Mutating a minibinder against dephospho-CoA kinase

The target was the GTP-dependent dephospho-CoA kinase from an unclassified Candidatus Bathyarchaeota.

Target sequence: MGEPGRPFLRVLTDELRVLLKKPVGRLIRGKPWETSVEVRRILEASRPLKTVAVGDVVSETLLEMGLEADLYITDARSLRVERKEPKLETVVDAVRMVFNPPGHISSEAEEAIRKCLREDHRCWVRVRGEEDLLALVAIAEAPPGSVVLYGQPGEGVVVVHVDDVVKRWAREILGSMPVVQVDG

Starting binder: REISVEVALRLIELARAFNDSKDPSLSSAEQLERLDEPADRIESDPSLSDEEAIRRLDAIEEEQ

Computed backbone of the complex, before any changes:
């Protein structure tokens, strides 16, 4: 277990990679235009305590529809669509940058997500590297009654309604991951 | 190319330092952009050793 203040990386094992290929929540199949309609309906009906968007496609979809998240976990510079969207930095109150190497979860990403979810303002956790595994951190850290949205490549969007059960599951997965630290 | 764990951890330290000790004369966008280009150069240069990559990152921190 890494100590506070020293950076560490959690390592995705092959076993966890297989386990995490399955959607954690409800998969809404379809193209962004199709999934966005259902996502809007879900958010309007459930009125989540916090909404977290993980990934470029999900984040862009919310912005295009005039919807907002409390936390965006993504690298907006890599959004590939030629659409004229407001830059994330103009729709959030704070930006925190983290590096998150592929196949890892960095301690800095965990800290940034945790801080952002404790605050009552909109945040962008700007990720250089891979953000896929950070959905797991968002589920672990978000208060119950929140919604975490993440993309399932080639299939659609996963909607996770955060409750104590899924939070405990996410925490157990994170806690099982090997940790790497740089010796001083 | 993929960066090594050692280089990744140094980048994480640098990002933390920038996030925690922001220059009040720089916007959030300007703070973030300062690390994008150096990270791109390190990622795109397969001949760059870890030691040299870390040296370049140390120099960026000292530019303040």
């Amino acid at each position: 277990m890494g100590e506070p203040g020293r950076p560490f990386l959690r390592v995705l094992t092959d076993e966890l990679r297989v386990l995490l290929k399955k959607p954690v929540g409800r998969l809404i199949r379809g193209k962004p235009w199709e999934t966005s309609v259902e996502v809007r309906r879900i958010l309007e009906a459930s009125r989540p305590l916090k909404t977290v968007a993980v990934g470029d496609v999900v984040s862009e979809t919310l912005l295009e529809m005039g919807l907002e998240a409390d936390l965006y976990i993504t690298d907006a510079r890599s959004l590939r669509v030629e659409r004229k969207e407001p830059k994330l930095e103009t729709v959030v109150d704070a930006v925190r940058m983290v590096f998150n190497p592929p196949g890892h979860i960095s301690s800095e990403a965990e800290e940034a997500i945790r801080k952002c979810l404790r605050e009552d303002h909109r945040c962008w956790v700007r990720v250089r590297g891979e953000e896929d595994l950070l959905a797991l951190v968002a589920i672990a850290e978000a208060p119950p009654g929140s919604v975490v949205l993440y993309g399932q490549p080639g299939e659609g969007v996963v909607v996770v309604h955060v409750d104590d059960v899924v939070k405990r599951w996410a925490r157990e997965i994170l806690g099982s991951m090997p940790v790497v630290q740089v010796d001083g | 190319r993929e960066i090594s764990v050692e280089v990744a951890l140094r980048l994480i330290e640098l990002a933390r330092a920038f996030n925690d000790s922001k220059d009040p004369s720089l916007s959030s966008a300007e703070q973030l952009e300062r690390l994008d280009e150096p990270a791109d150069r390190i990622e795109s240069d397969p001949s760059l050793s870890d030691e040299e990559a870390i040296r370049r990152l140390d120099a960026i921190e000292e530019e303040q």

All structures and outcomes here were computed rather than measured, so real binding may differ.

1. The first step paired binder mutations I3->L, in a loop, and A39->M, in helix 2. Neither old residue had assignable contacts, since the starting design did not dock reliably. Together they were expected to improve binding, and the variant became the template, the best design so far. L3 lay against target F99, and M39 against target M97 and R128. Added hydrophobic contact probably helped, though neither mutation was tested alone.

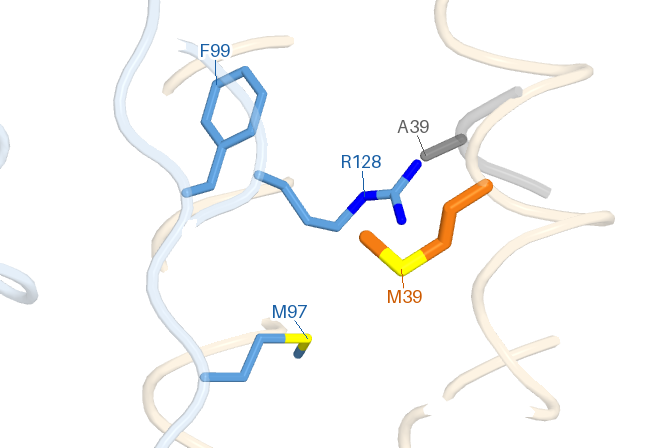
A39->M near target M97, F99 and R128, with the old side chain gray, the new one orange and target residues blue. Here and below, any dashes link polar atoms that lie close in one sampled model; a bond that most other predictions lack is treated as absent in the text.

2. P24->E replaced a loop proline that touched target A94 and shared a backbone hydrogen bond with target V95. Predicted affinity stayed about level, and the template was kept. The glutamate found no stable partner, and binder L26 lost target E89, so these contacts apparently mattered little.

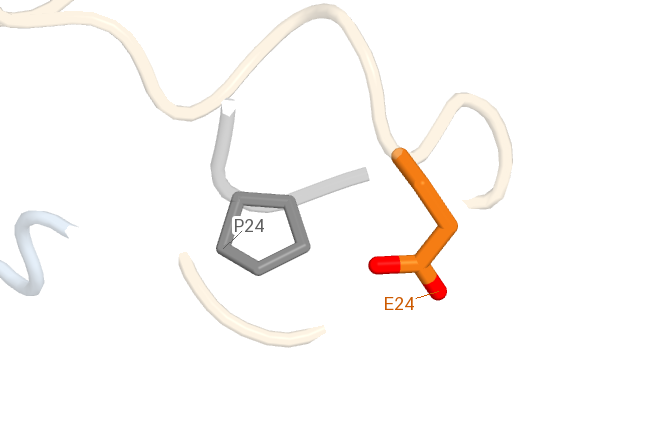
P24->E, with the old binder superposed on the new pose and no target residue near enough to draw.

3. D36->H changed a helix 2 aspartate that formed salt bridges with target R126 and R128. Against the template, it came out far worse in the prediction. No reliable pose remained, probably because a largely neutral histidine could not pair with the two arginines.

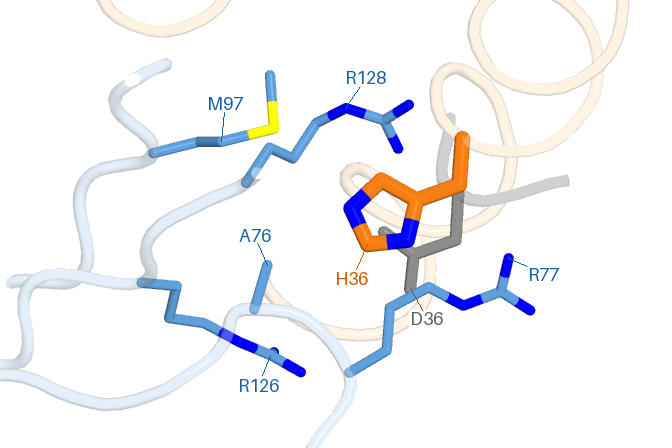
D36->H with target A76, R77, M97, R126 and R128.

4. A29->L enlarged a helix 2 residue that only grazed target E89 and V95. It was expected to strengthen binding and was carried forward. The leucine packed against both and reached target W124, presumably filling space that alanine had left empty. Binder E33 also escaped the like charge of target E89, although binder D20 approached that of target E111.

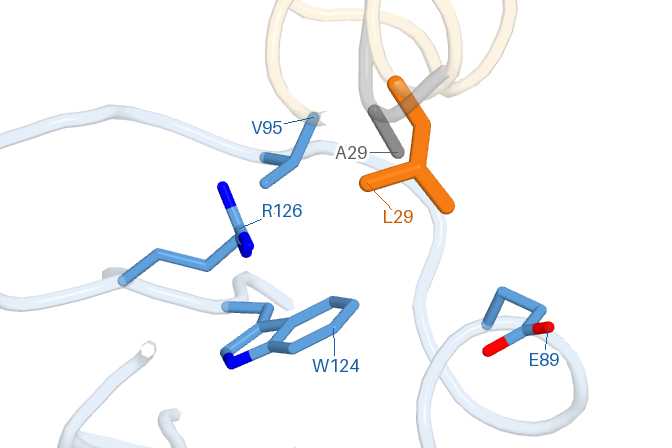
A29->L with target E89, V95, W124 and R126.

5. M39->E put an acid where methionine had rested on target M97 and R128. Predicted affinity sank far below the template's, and the binder no longer docked convincingly. Even beside an arginine, this position seemed to need nonpolar packing more than a complementary charge.

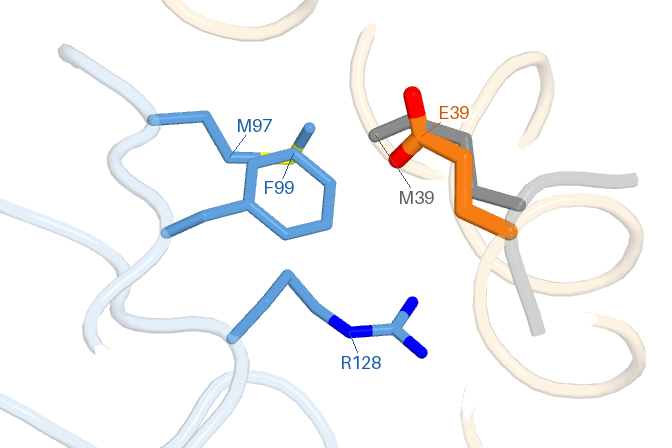
M39->E with target M97, F99 and R128.

6. N19->R came together with L29->A. In helix 1, N19 had touched target R96 and hydrogen-bonded to target E108 and the M97 backbone, while L29 had covered target E89, V95 and W124. Modelled binding was far worse than the template's, with no dependable pose. Since the binder had docked with A29 before step 4, the arginine was the likely cause of the lost pose, perhaps being too long to reproduce asparagine's bonds.

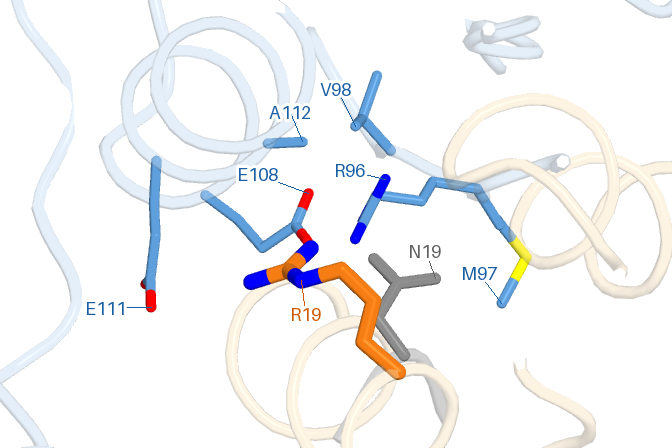
N19->R superposed on the earlier design's pose, with target R96, M97, V98, E108, E111 and A112.

7. A15->V added bulk to a helix 1 alanine seated against target M97, V98 and E108. It was expected to weaken binding. Valine kept only M97 and V98, while binder F18 lost target M97 and binder N19 lost target R96. The branched side chain may have propped the helix away from the target strand.

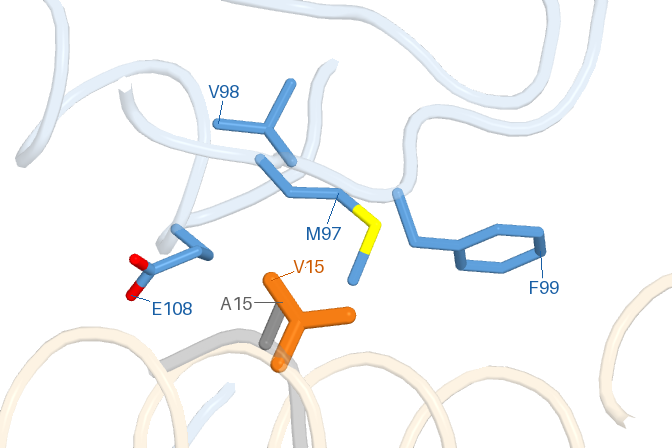
A15->V with target M97, V98, F99 and E108.

8. F18->Y added a hydroxyl to a helix 1 ring that leaned on target M97. Computed affinity was roughly unchanged, so the template stood. Tyrosine made the same contact, suggesting that the ring did the work.

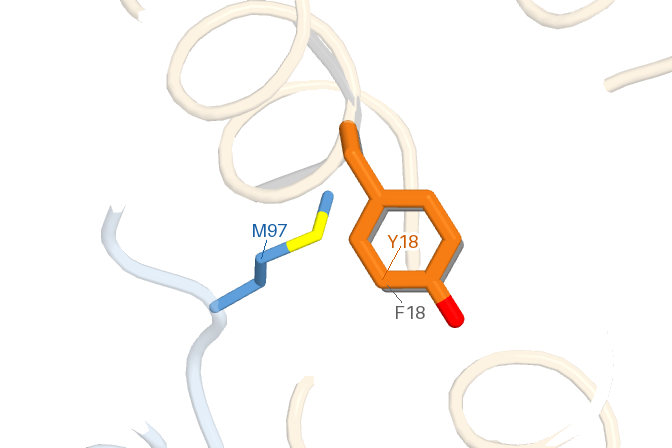
F18->Y beside target M97.

9. L11->M exchanged a helix 1 leucine lying on target F99. The prediction put it about even with the template, which was retained. Methionine also reached F99, although binder M39 slipped off target M97. Either hydrophobic side chain appeared adequate here.

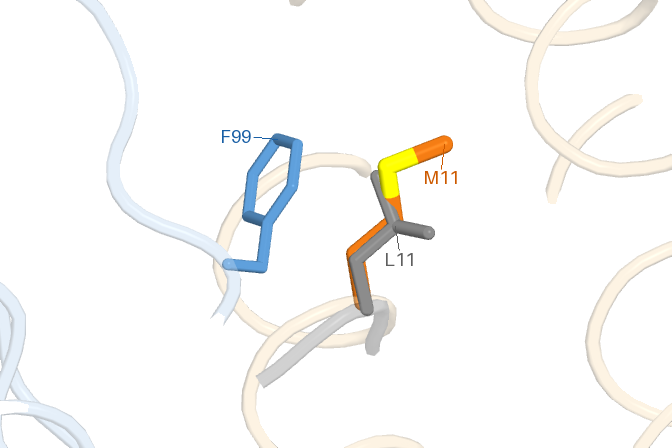
L11->M beside target F99.

10. D40->W replaced a helix 2 aspartate salt-bridged to target R80 and R128. It was expected to reduce binding. Tryptophan lay against target R77, but both bridges went, as did binder I12's contact with target E108 and binder R16's bridge to target E111. Aromatic packing was probably a poor substitute for charge on this basic patch.

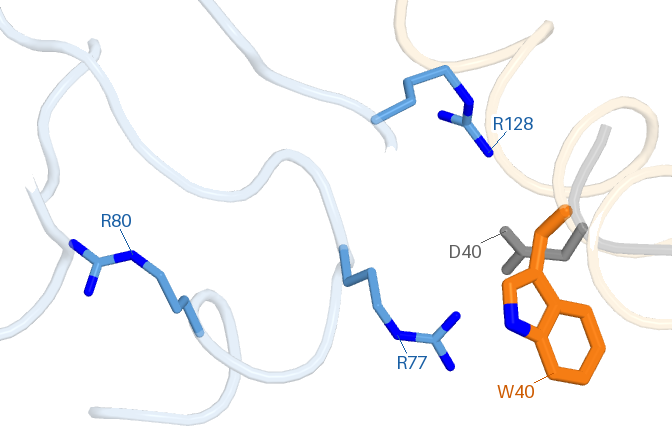
D40->W with target R77, R80 and R128.

11. N19->Q added one methylene to the amide that touched target R96 and bonded to target M97 and E108. Predicted affinity fell far below the template's. No trustworthy pose emerged, which suggested that those hydrogen bonds depended on asparagine's exact reach.

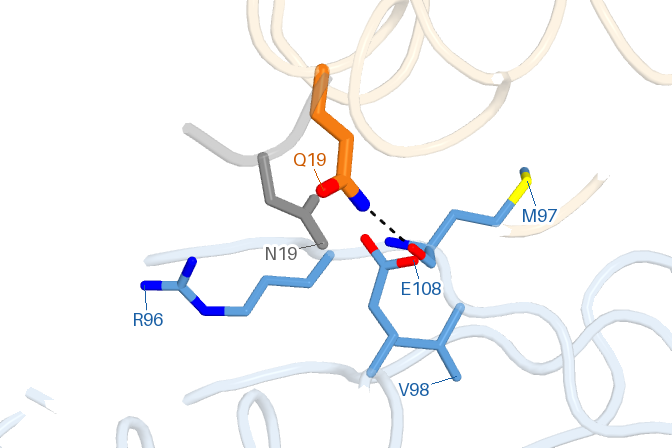
N19->Q with target R96, M97, V98 and E108.

12. L14->I altered a helix 1 leucine that only brushed target M97. Relative to the template, modelled binding was worse. Isoleucine brushed M97 just as lightly, so the contacts did not explain the result. Its beta branch may have suited the helix less well.

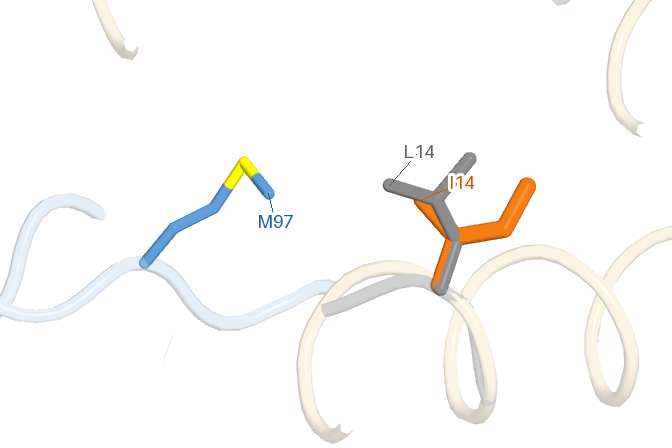
L14->I near target M97.

13. I12->V trimmed a helix 1 residue that packed against target P7, L9, S106 and E108. It was expected to improve binding and entered the template. Valine kept only P7 and S106, and target E111 lost both its salt bridge to binder R16 and its unfavorable proximity to binder D20. The smaller side chain may have let the helix settle more comfortably, though the contacts gave no clear answer.

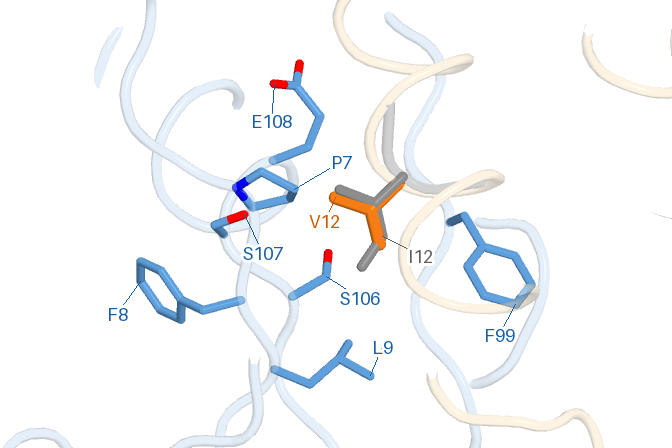
I12->V with target P7, F8, L9, F99, S106, S107 and E108.

14. D36->W put a large aromatic in place of the aspartate bridging target R126 and R128. Computed affinity dropped far below the template's. Tryptophan spread over target M97, V98, F99 and R128, and binder E33 picked up target R126, but binder V12 lost target P7 and binder A15 lost target M97 and V98. As with histidine, the missing charge was the likely problem, here perhaps compounded by displacement of helix 1.

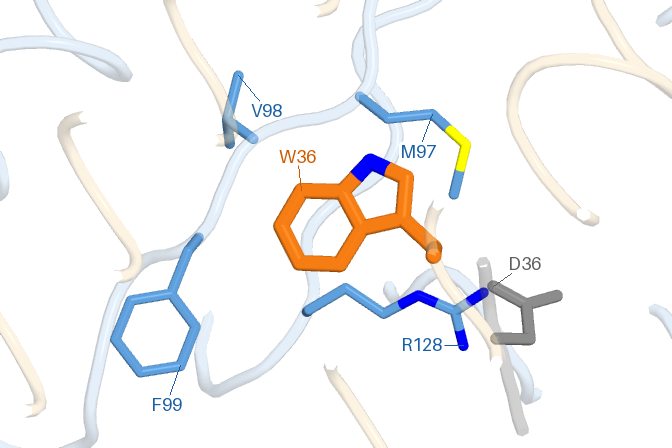
D36->W with target M97, V98, F99 and R128, the old binder superposed on the new pose.

15. A15->V was tried on the template now carrying V12, where the alanine touched target M97 and V98. The comparison predicted weaker binding. Valine held both contacts, but binder F18 and N19 again lost their packing, and binder L26 lost its backbone hydrogen bond to target D93. Shortening residue 12 had apparently made no room at 15.

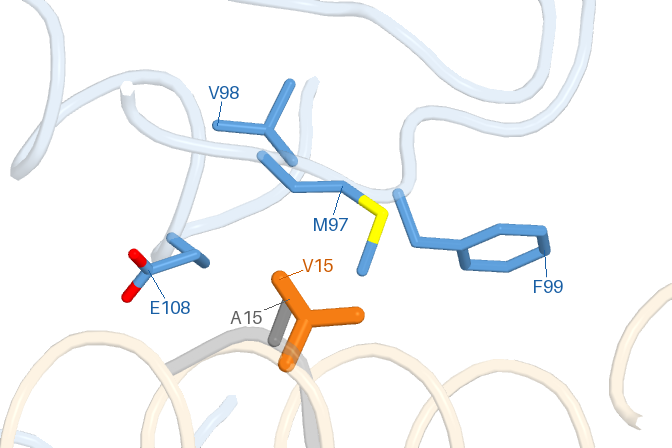
A15->V in the V12 background, with target M97, V98, F99 and E108.

The best design came from step 13. It carried I3->L, I12->V, A29->L and A39->M, docked confidently, and was predicted to bind far better than the start.

Final binder: RELSVEVALRLVELARAFNDSKDPSLSSLEQLERLDEPMDRIESDPSLSDEEAIRRLDAIEEEQ

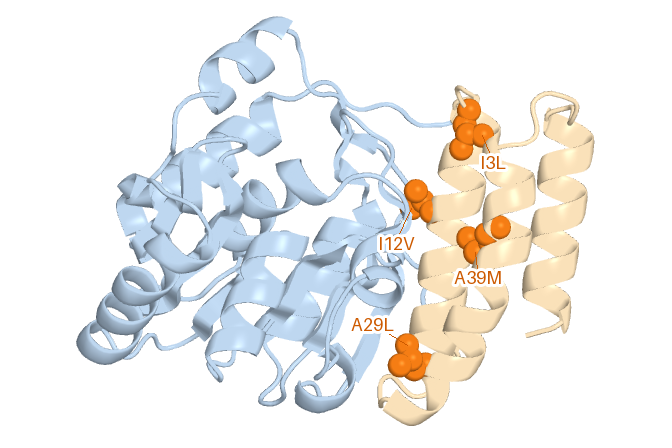
The final complex, with the target pale blue, the binder pale orange and the side chains that differ from the start as orange spheres.

Overall, the predictions favored a binder that laid hydrophobic side chains along the target's V95 to F99 strand: L3 and leucine or methionine at 11 on target F99, M39 and an aromatic at 18 on target M97, and L29 on target V95 and W124. They favored acids at binder positions 36 and 40, facing the arginines around target R128, and asparagine at 19 to bond with target E108 and the M97 backbone. Where helix 1 ran close to the target, the smaller residues did better, namely valine at 12 and alanine at 15. They argued against lengthening binder N19, replacing either aspartate with a ring, putting an acid at 39, or introducing a beta branch at 14 or 15.